Minibinder vs. a Capnocytophaga DUF2147 domain: going through the edits one at a time

Target, a DUF2147 domain-containing protein from Capnocytophaga (possibly one domain of it): MKKTIFTLVTLLLGSVLYAQNQEDIVGVWLSETKDGKFQIYEEGGLFFGKLIWMKEEFEKDGKTPKKDVNNPNKSLRNEPLKGSVILKKLKYHKGEWKNGEIYDPQSGKTYHCKAKIKNNQLILRGFVGVSLLGKNTTWTRVES
Binder, the 64-residue minibinder as it started: QPPYGAFFLGFSKFMQKVSELLADASGEELEALEEEEDDDDDDEENEKKAEAFLREYEERRRRQ

Predicted complex (target, then binder):
Amino acid sequence: MKKTIFTLVTLLLGSVLYAQNQEDIVGVWLSETKDGKFQIYEEGGLFFGKLIWMKEEFEKDGKTPKKDVNNPNKSLRNEPLKGSVILKKLKYHKGEWKNGEIYDPQSGKTYHCKAKIKNNQLILRGFVGVSLLGKNTTWTRVES
Amino acid sequence: QPPYGAFFLGFSKFMQKVSELLADASGEELEALEEEEDDDDDDEENEKKAEAFLREYEERRRRQ
């Protein structure tokens, strides 16, 4: 009984130390330009990113929230940008998160997206067609 | 010089250029590019390939 309990505890501790990869993307991240923070969360085995903070949330009048005015879905164009789900459906596979989408509110376009963590930074690649035809943006984790 | 609203991604101008290039590309050209890409390649090598593609696009536009 004690030997069995010791073995289970050892496996659990080892699992925590080595199984962190899939959940490593979860948390709050600051964009490369430092103008937005995204909460990455898991839902249904996939990972999503919601815009939870904007350095400049309002238009010049200081009262009108910036809105998703270029969204291809006309019914969403009057919705505030803050709260939008920008990253969608990333799937963990072999140390990376792949097969996702990233929405760019400036252009209204959605690109394929994959991500990896290197040196405690989230490197996101948005691309069209093949991942070669893309560009990286690097987000930094917001510590509690 | 992106507008303020593009700050989260920081690559909207680049991706517009890539999208314009691909509007003229055939499905076979896209498949050839996908086969040439290797998951084992580092990010620096992939950036060089992407820059070469974009240089050809810019040269093509300048000739028009």
């Amino acid at each position: 009984m004690k030997k069995t309990i010791f073995t289970l505890v050892t496996l659990l501790l080892g699992s925590v130390l080595y199984a962190q990869n899939q959940e490593d993307i979860v948390g709050v991240w600051l964009s490369e330009t430092k103008d937005g923070k995204f909460q990455i969360y898991e839902e249904g085995g996939l990972f999503f990113g919601k815009l939870i903070w904007m350095k400049e949330e309002f238009e010049k009048d200081g009262k009108t929230p910036k809105k998703d005015v270029n969204n291809p879905n006309k019914s969403l164009r009057n919705e505030p940008l803050k709260g939008s789900v920008i990253l969608k459906k990333l799937k963990y596979h072999k140390g990376e998160w792949k097969n996702g989408e990233i929405y760019d509110p400036q252009s209204g376009k959605t690109y394929h997206c994959k991500a990896k963590i290197k040196n405690n930074q989230l490197i996101l690649r948005g691309f069209v067609g093949v991942s070669l035809l893309g560009k990286n943006t690097t987000w930094t984790r917001v510590e509690s | 010089q992106p507008p303020y609203g593009a700050f989260f991604l920081g690559f909207s101008k680049f991706m517009q250029k890539v999208s314009e290039l691909l509007a003229d590309a055939s499905g076979e050209e896209l498949e050839a590019l996908e086969e040439e890409e290797d998951d084992d390649d580092d990010d620096e090598e992939n950036e060089k390939k992407a820059e070469a593609f974009l240089r050809e696009y810019e040269e093509r536009r300048r000739r028009q």

The target's site is mixed. F38, L51, M54, I86 and I102 offer greasy surface, with D35, D104 and Q106 close by. Y111, F127, V128 and L133 form another hydrophobic stretch, and K114, K116, R125 and K135 bring positive charge. The starting binder met this with an N-terminal loop and three helices. Structures and verdicts here, better, worse or unchanged, all came from computation, not from the bench, so whether any of these designs really binds is unknown. Each trial was compared with the working design, meaning the best so far.

Trial 1 combined S12R and E37N. The binder's S12, on helix 1, hydrogen-bonded to target D104. E37, in a loop, had a salt bridge to K114, a hydrogen bond to S131 and contact with L132. Per the model, the pair probably leaves recognition of the target intact, so the working design stayed put. R12 formed a salt bridge with D104 and reached Q106 and S107. N37 gave up the charge pair with K114 but kept S131 and bonded to the backbone of L132. One salt bridge gained and one lost may roughly cancel.

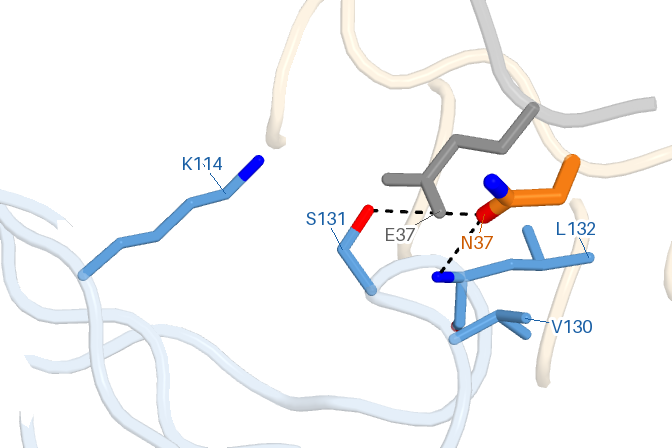
Close-up of E37N, with the old side chain in gray, the new one in orange and target residues K114, V130, S131 and L132 in blue. Dashes in these pictures mark polar contacts in a single prediction; a bond that most other predictions lack is treated as absent in the text.

Trial 2 was N46S alone. N46 sits on helix 3 and rested against target L132. If N46S is applied to the binder, binding will stay flat, or so the model predicts; the edit was not kept. S46 had no reliably placed contact, which suggests that N46 had been adding little there.

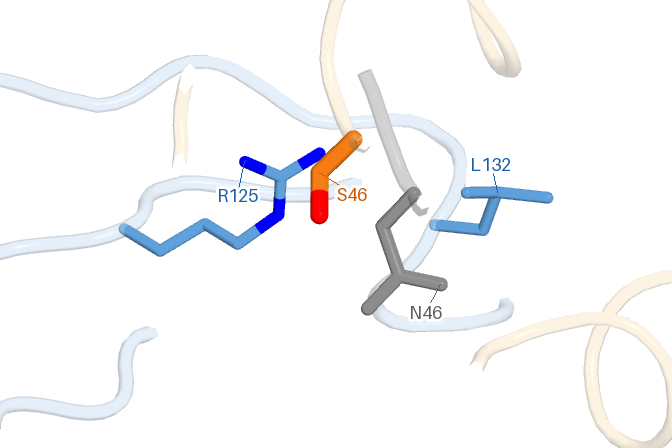
Close-up of N46S, with target residues R125 and L132.

Trial 3 brought S19T, E34Q and E47V. S19 (helix 1) only grazed Y111 and V128, E34 (helix 2) lay against V130, and E47 (helix 3) was loosely near R125 and N136. Flagging S19T/E34Q/E47V — probably indistinguishable from the working design, which carried on unchanged. All three new residues kept their predecessors' neighbors. Swaps at such lightly used positions may simply have had little to disturb.

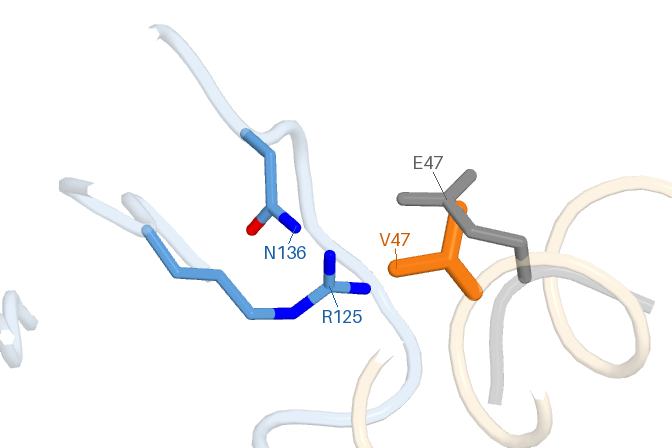
Close-up of E47V, with target residues R125 and N136.

Trial 4 tested Y4W, M15W and E47Y. Y4, in the N-terminal loop, touched K66. M15, on helix 1, was well buried against Y111, G126, F127, V128 and G134, while E47 still had only its loose contacts. Applied to the working design, the trio is predicted to disfavor binding, and it was dropped. None of the three new side chains settled into a dependable position. Tryptophan is much bulkier than methionine, so crowding at 15 is possible, but the trial can't separate the edits.

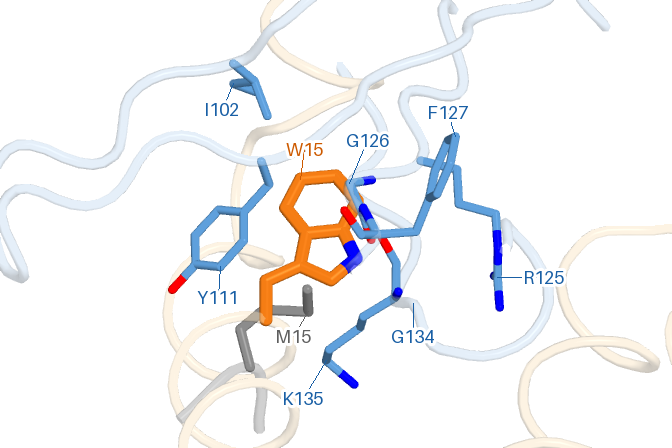
Close-up of M15W, the variant laid onto the earlier design's pose, with target residues I102, Y111, R125, G126, F127, G134 and K135.

Trial 5 was V18A alone. V18, on helix 1, leaned on V128 and L133. Carrying V18A, the binder is probably a stronger binder than the working design, so A18 was carried forward. A18 itself only skimmed V128 and L133. Elsewhere, Y4 moved from K66 to P105 and Q106, and F7 swapped D35 for T137. The contacts at 18 don't explain the gain; the smaller side chain may have let the rest of the binder resettle.

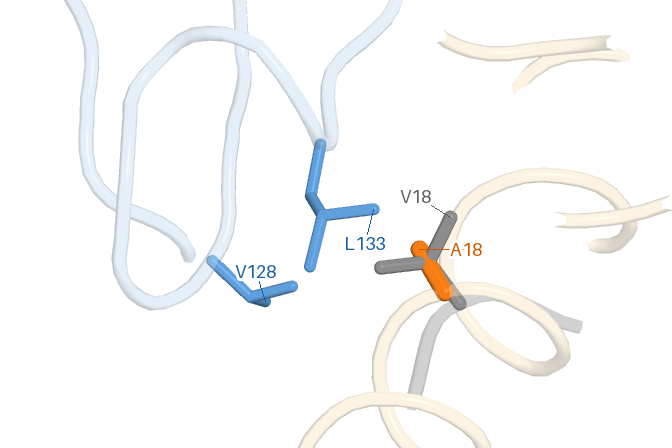
Close-up of V18A, with target residues V128 and L133.

Trial 6 paired E37N with D43W. By now E37 contacted only S131, through a hydrogen bond and packing. D43, on helix 3, had a salt bridge with K116. If I had to sum up the pair in a word, it'd be better, and by a large predicted margin; both edits were kept. N37 touched V130 and L132 and hydrogen-bonded to L132's backbone. W43 spread over K114, A115, K116, I123 and R125, and its backbone hydrogen-bonded to N136. A broad aromatic ring suits a patch of aliphatic and positively charged side chains. E37N had been neutral alongside S12R, so W43 probably did much of the work, though this trial doesn't prove it.

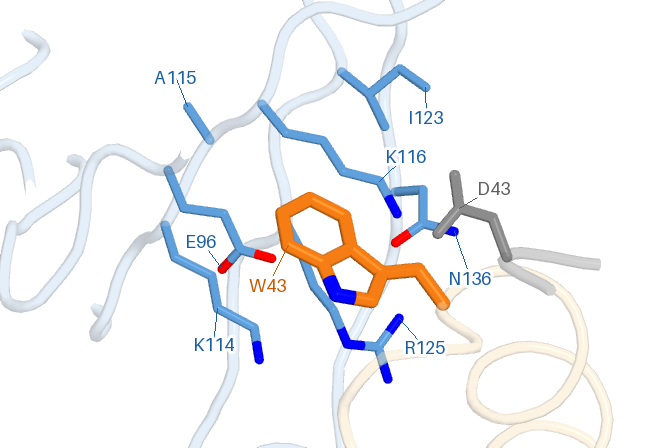
Close-up of D43W, with target residues E96, K114, A115, K116, I123, R125 and N136.

Trial 7 combined L9Q and W43S. L9, in the loop, was only marginally near Q106, whereas W43 had the broad contacts just described. Per the model, this pair probably impairs recognition of the target, and badly, so neither was kept. Q9 gained a backbone hydrogen bond to Q106, but S43 was left with a faint brush against N136. The likeliest reason is that serine is too small to replace the indole's coverage.

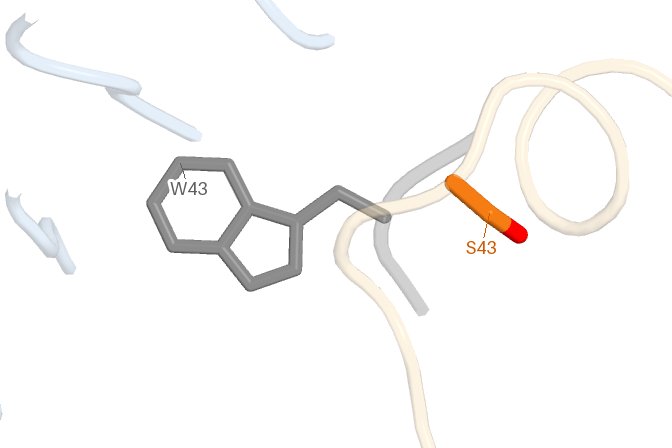
Close-up of W43S, the old binder laid onto the new pose, with no target residue close enough to be drawn.

Trial 8 made three edits: G5S, F11A and M15L. G5 sat loosely near D35, E56 and K66. F11, on helix 1, covered I102, Y111, G126 and K135, and M15 contacted Y111, G126, F127 and G134. If G5S/F11A/M15L is applied to the binder, binding will go down, by the model's estimate; the working design was retained. A11 held on to K135 alone, L15 lost G134, and S5 drifted near D104, P105 and Q106. Losing the ring at 11 fits the drop, but the three edits weren't separated.

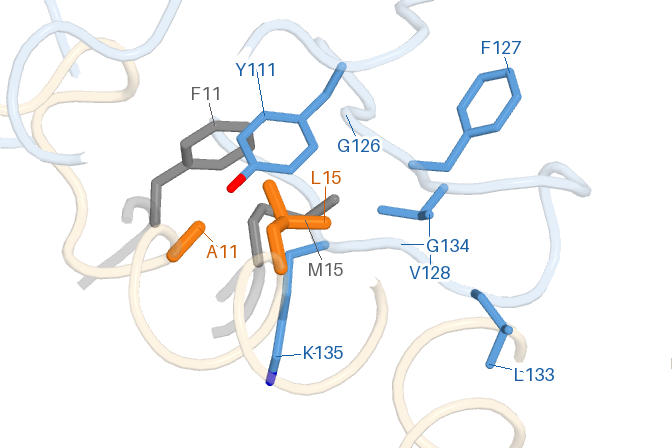
Close-up of M15L and F11A, with target residues Y111, G126, F127, V128, L133, G134 and K135.

Trial 9 was G5S, N46Q and A50G. G5 had the same loose neighbors, N46 rested on L132, and A50 (helix 3) on L133. Flagging G5S/N46Q/A50G — probably tighter than the working design, and all three were carried forward. S5 made a backbone hydrogen bond to D35, Q46 hydrogen-bonded to R125 and S131, and G50 merely skirted L132 and L133. Glutamine's extra length plausibly helped it find those polar partners, though credit for the gain stays shared.

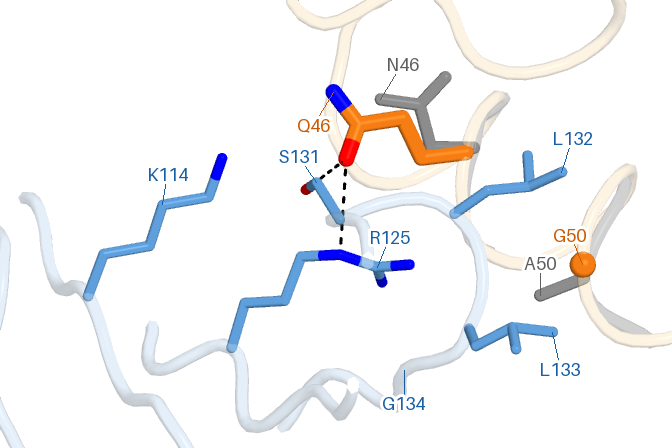
Close-up of N46Q and A50G, with target residues K114, R125, S131, L132, L133 and G134.

Trial 10 put two prolines in the loop, A6P and F8P. A6 had a backbone hydrogen bond to D35, and F8 sat against I102. Applied to the working design, the pair is predicted to favor binding, and both edits were kept. P6 nestled among F38, I86, I102 and D104, while P8 met T137. Y4 also gained a hydrogen bond to D35, and P3 a backbone one to Q106. Proline's nonpolar ring suits the greasy surroundings of position 6, which may be part of the gain.

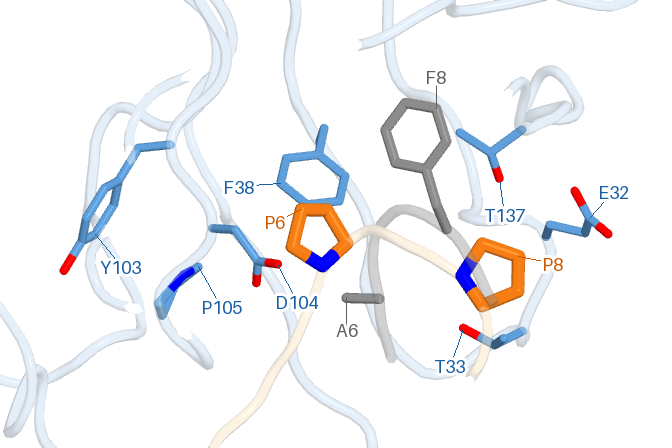
Close-up of A6P and F8P, with target residues E32, T33, F38, Y103, D104, P105 and T137.

Trial 11 joined Y4F to L22F. Y4 now hydrogen-bonded to D35, packed among D35, G36, F38, L51 and M54, and paired backbone to backbone with Q106. L22, on helix 1, touched V128 and L133. Carrying both edits, the binder is probably a weaker binder than the working design, so they were left out. F4 kept everything except the side-chain hydrogen bond, and F22 kept its contacts and added G129. The contacts don't show which edit was to blame.

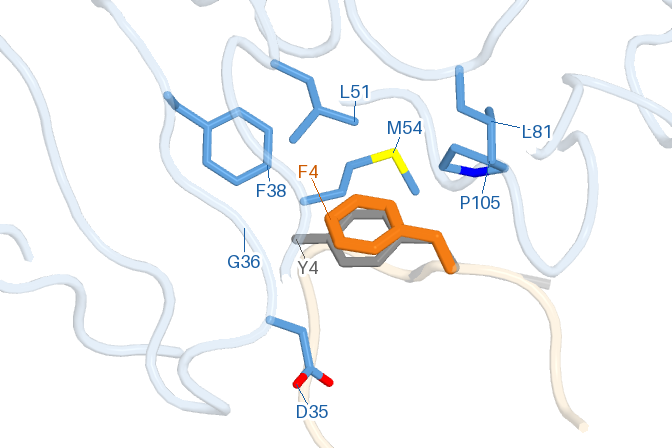
Close-up of Y4F, with target residues D35, G36, F38, L51, M54, L81 and P105.

Trial 12 was F14L with L21I. F14, on helix 1, lay across L133, G134 and K135; L21 only brushed L133. If I had to sum up the pair in a word, it'd be worse, far worse by prediction, and it was discarded. L14 kept just K135, I21 had no lasting contact, and E51 let go of K135. Leucine covers less surface than phenylalanine, but that alone may not account for so large a drop.

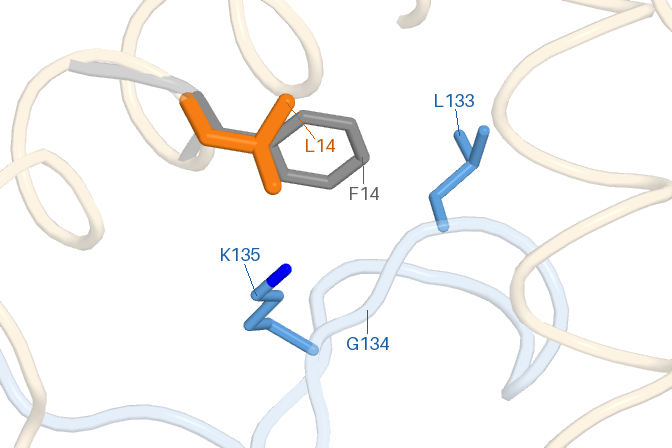
Close-up of F14L, with target residues L133, G134 and K135.

Trial 13 consisted of M15L, L22F and K49R. M15 contacted Y111, F127 and V128, L22 held V128 and L133, and K49 (helix 3) lay along L132. Per the model, the trio probably impairs recognition of the target; none was adopted. L15 traded V128 for G126, F22 traded L133 for G129, and R49 stayed on L132. P3 also lost its backbone bond to Q106. Poorer hydrophobic contact along helix 1 is a fair guess, with no single edit isolated.

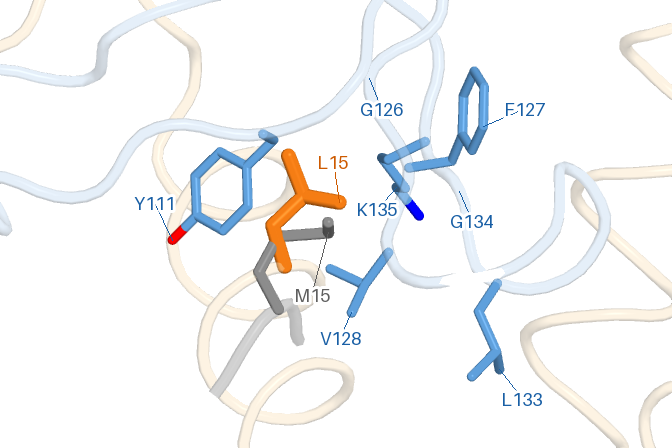
Close-up of M15L, with target residues Y111, G126, F127, V128, L133, G134 and K135.

Trial 14 was Y4F by itself, with Y4 in the same contacts as in trial 11. If Y4F is applied to the binder, binding will stay flat, the model predicts, and Y4 was retained. F4 kept the packing and the backbone pairing with Q106 but lost the hydrogen bond to D35. The aromatic ring therefore seems to matter more than the hydroxyl, and suspicion for trial 11 shifts towards L22F.

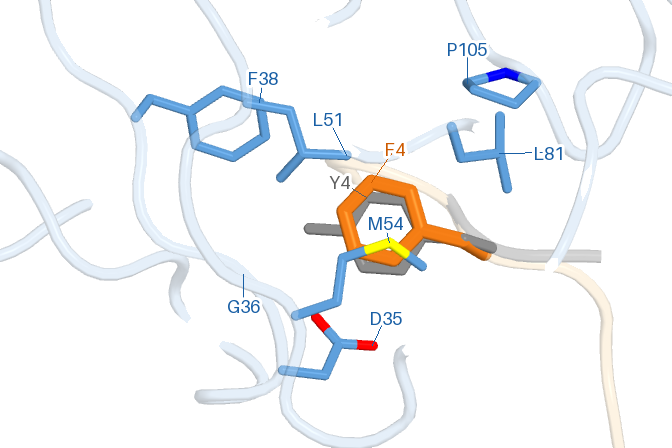
Close-up of Y4F as a single edit, with target residues D35, G36, F38, L51, M54, L81 and P105.

Trial 15 tried P2L, W43N and K49I. P2 touched Q106, W43 had its wide patch plus the backbone bond to N136, and K49 sat on L132. Flagging P2L/W43N/K49I — probably far looser than the working design, which stood. L2 and I49 kept their contacts. N43 kept the backbone bond but touched only I123 and N136. The lost aromatic coverage at 43 is the likeliest cause, as in trial 7.

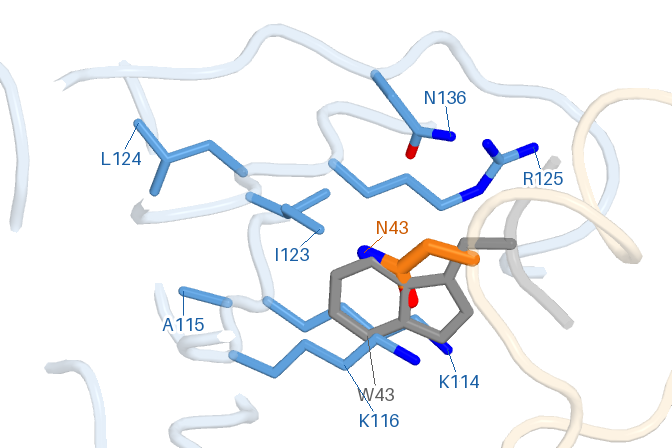
Close-up of W43N, with target residues K114, A115, K116, I123, L124, R125 and N136.

Trial 16 was P2N alone, again starting from P2's contact with Q106. Applied to the working design, P2N is predicted to be binding-neutral, and it wasn't taken up. N2 hovered near K66 and Q106, and P3 lost its backbone bond to Q106. This edge of the interface appears to tolerate change.

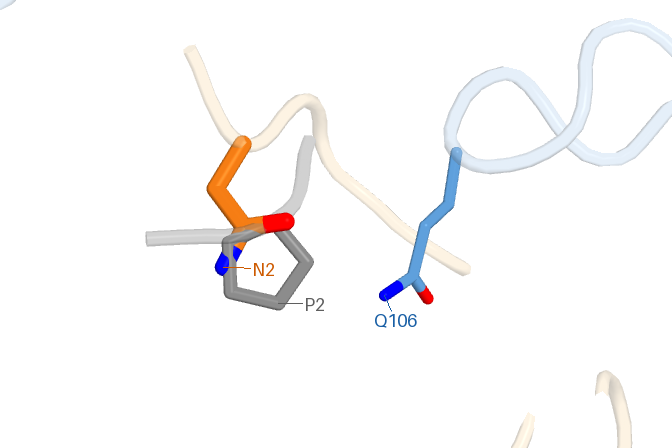
Close-up of P2N, with target residue Q106.

Trial 17 combined S12A and F14L. S12 was merely close to D104, Q106 and S107, while F14 covered L133, G134 and K135. Carrying both, the binder is probably no different a binder from the working design, which was kept. A12 stayed just as peripheral, and L14 again held only K135. F7 and F11 picked up G126 and M15 picked up G134, which may have compensated. F14L was thus tolerated here, which makes L21I a suspect in trial 12.

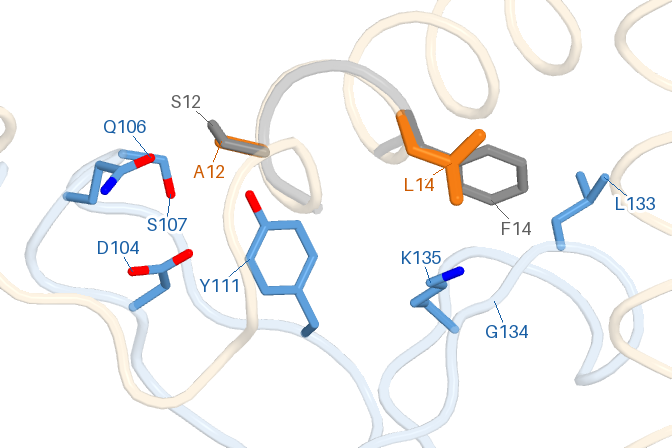
Close-up of F14L and S12A, with target residues D104, Q106, S107, Y111, L133, G134 and K135.

Trial 18 was S5F plus F7H. S5 hydrogen-bonded to D104 and touched Q106; F7 sat on I102 and T137. If I had to sum up this pair in a word, it'd be worse, as a prediction, and it was rejected. The binder shifted its pose. F5 spread over V69, L81, P105 and Q106, H7 contacted Q106 and made a backbone bond to D35, and P2 and P3 lost Q106. A bulky ring in place of a small serine may have pushed the loop aside, though F7H can't be ruled out.

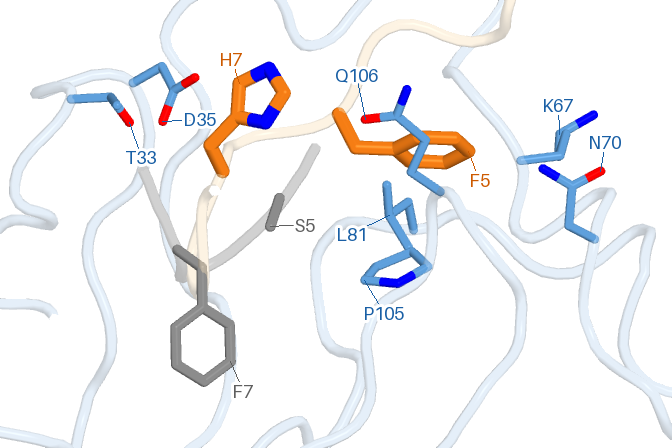
Close-up of S5F and F7H, the old binder laid onto the new pose, with target residues T33, D35, K67, N70, L81, P105 and Q106.

The best design overall was the one from trial 10, carrying G5S, A6P, F8P, V18A, E37N, D43W, N46Q and A50G, and it is predicted to bind far more strongly than the start: QPPYSPFPLGFSKFMQKASELLADASGEELEALEEENDDDDDWEEQEKKGEAFLREYEERRRRQ

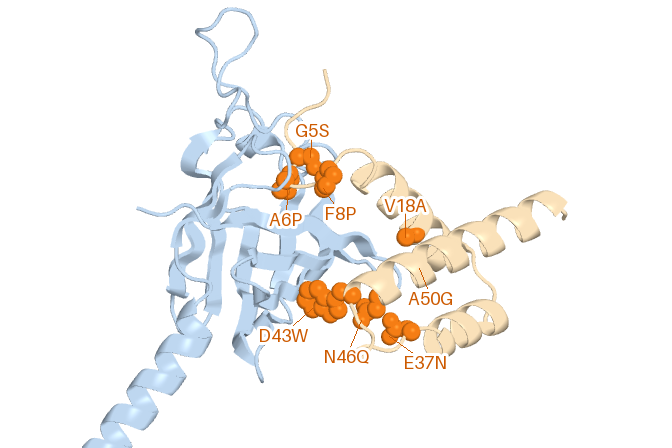
The whole final complex, with the target in pale blue, the binder in pale orange and the side chains that differ from the start as orange spheres.

So, what does this target want? The predictions most clearly favor a large aromatic at binder position 43, over K114, A115, K116, I123 and R125: W43 arrived with a large gain, and both trials that removed it, each with other edits, fell far. At position 4 they favor an aromatic ring against F38, L51 and M54, with the hydroxyl optional. Proline at 6 and 8 and a small polar residue at 5 go with the better loop, though none was tested alone.

On helix 1, keep M15 and L22. Every trial that replaced either one came out worse, always with other edits present. Keep F11 too, on the thinner evidence of one mixed trial. Alanine at 18 has the cleanest support, as a single edit. F14 looks more negotiable, since leucine was tolerated once and went with a large loss once.

For the polar rim, N37 reaches the backbone of S131 and L132, and Q46 reaches R125 and S131. E47 and E51 both pair with K135 in the final model, a sensible use of negative charge, though E47V cost nothing early on, when E47 had only loose contacts. Positions 2 and 12 look forgiving. Above all, avoid small or short polar side chains at 43, and be wary of extra bulk at 5, 15 and 22.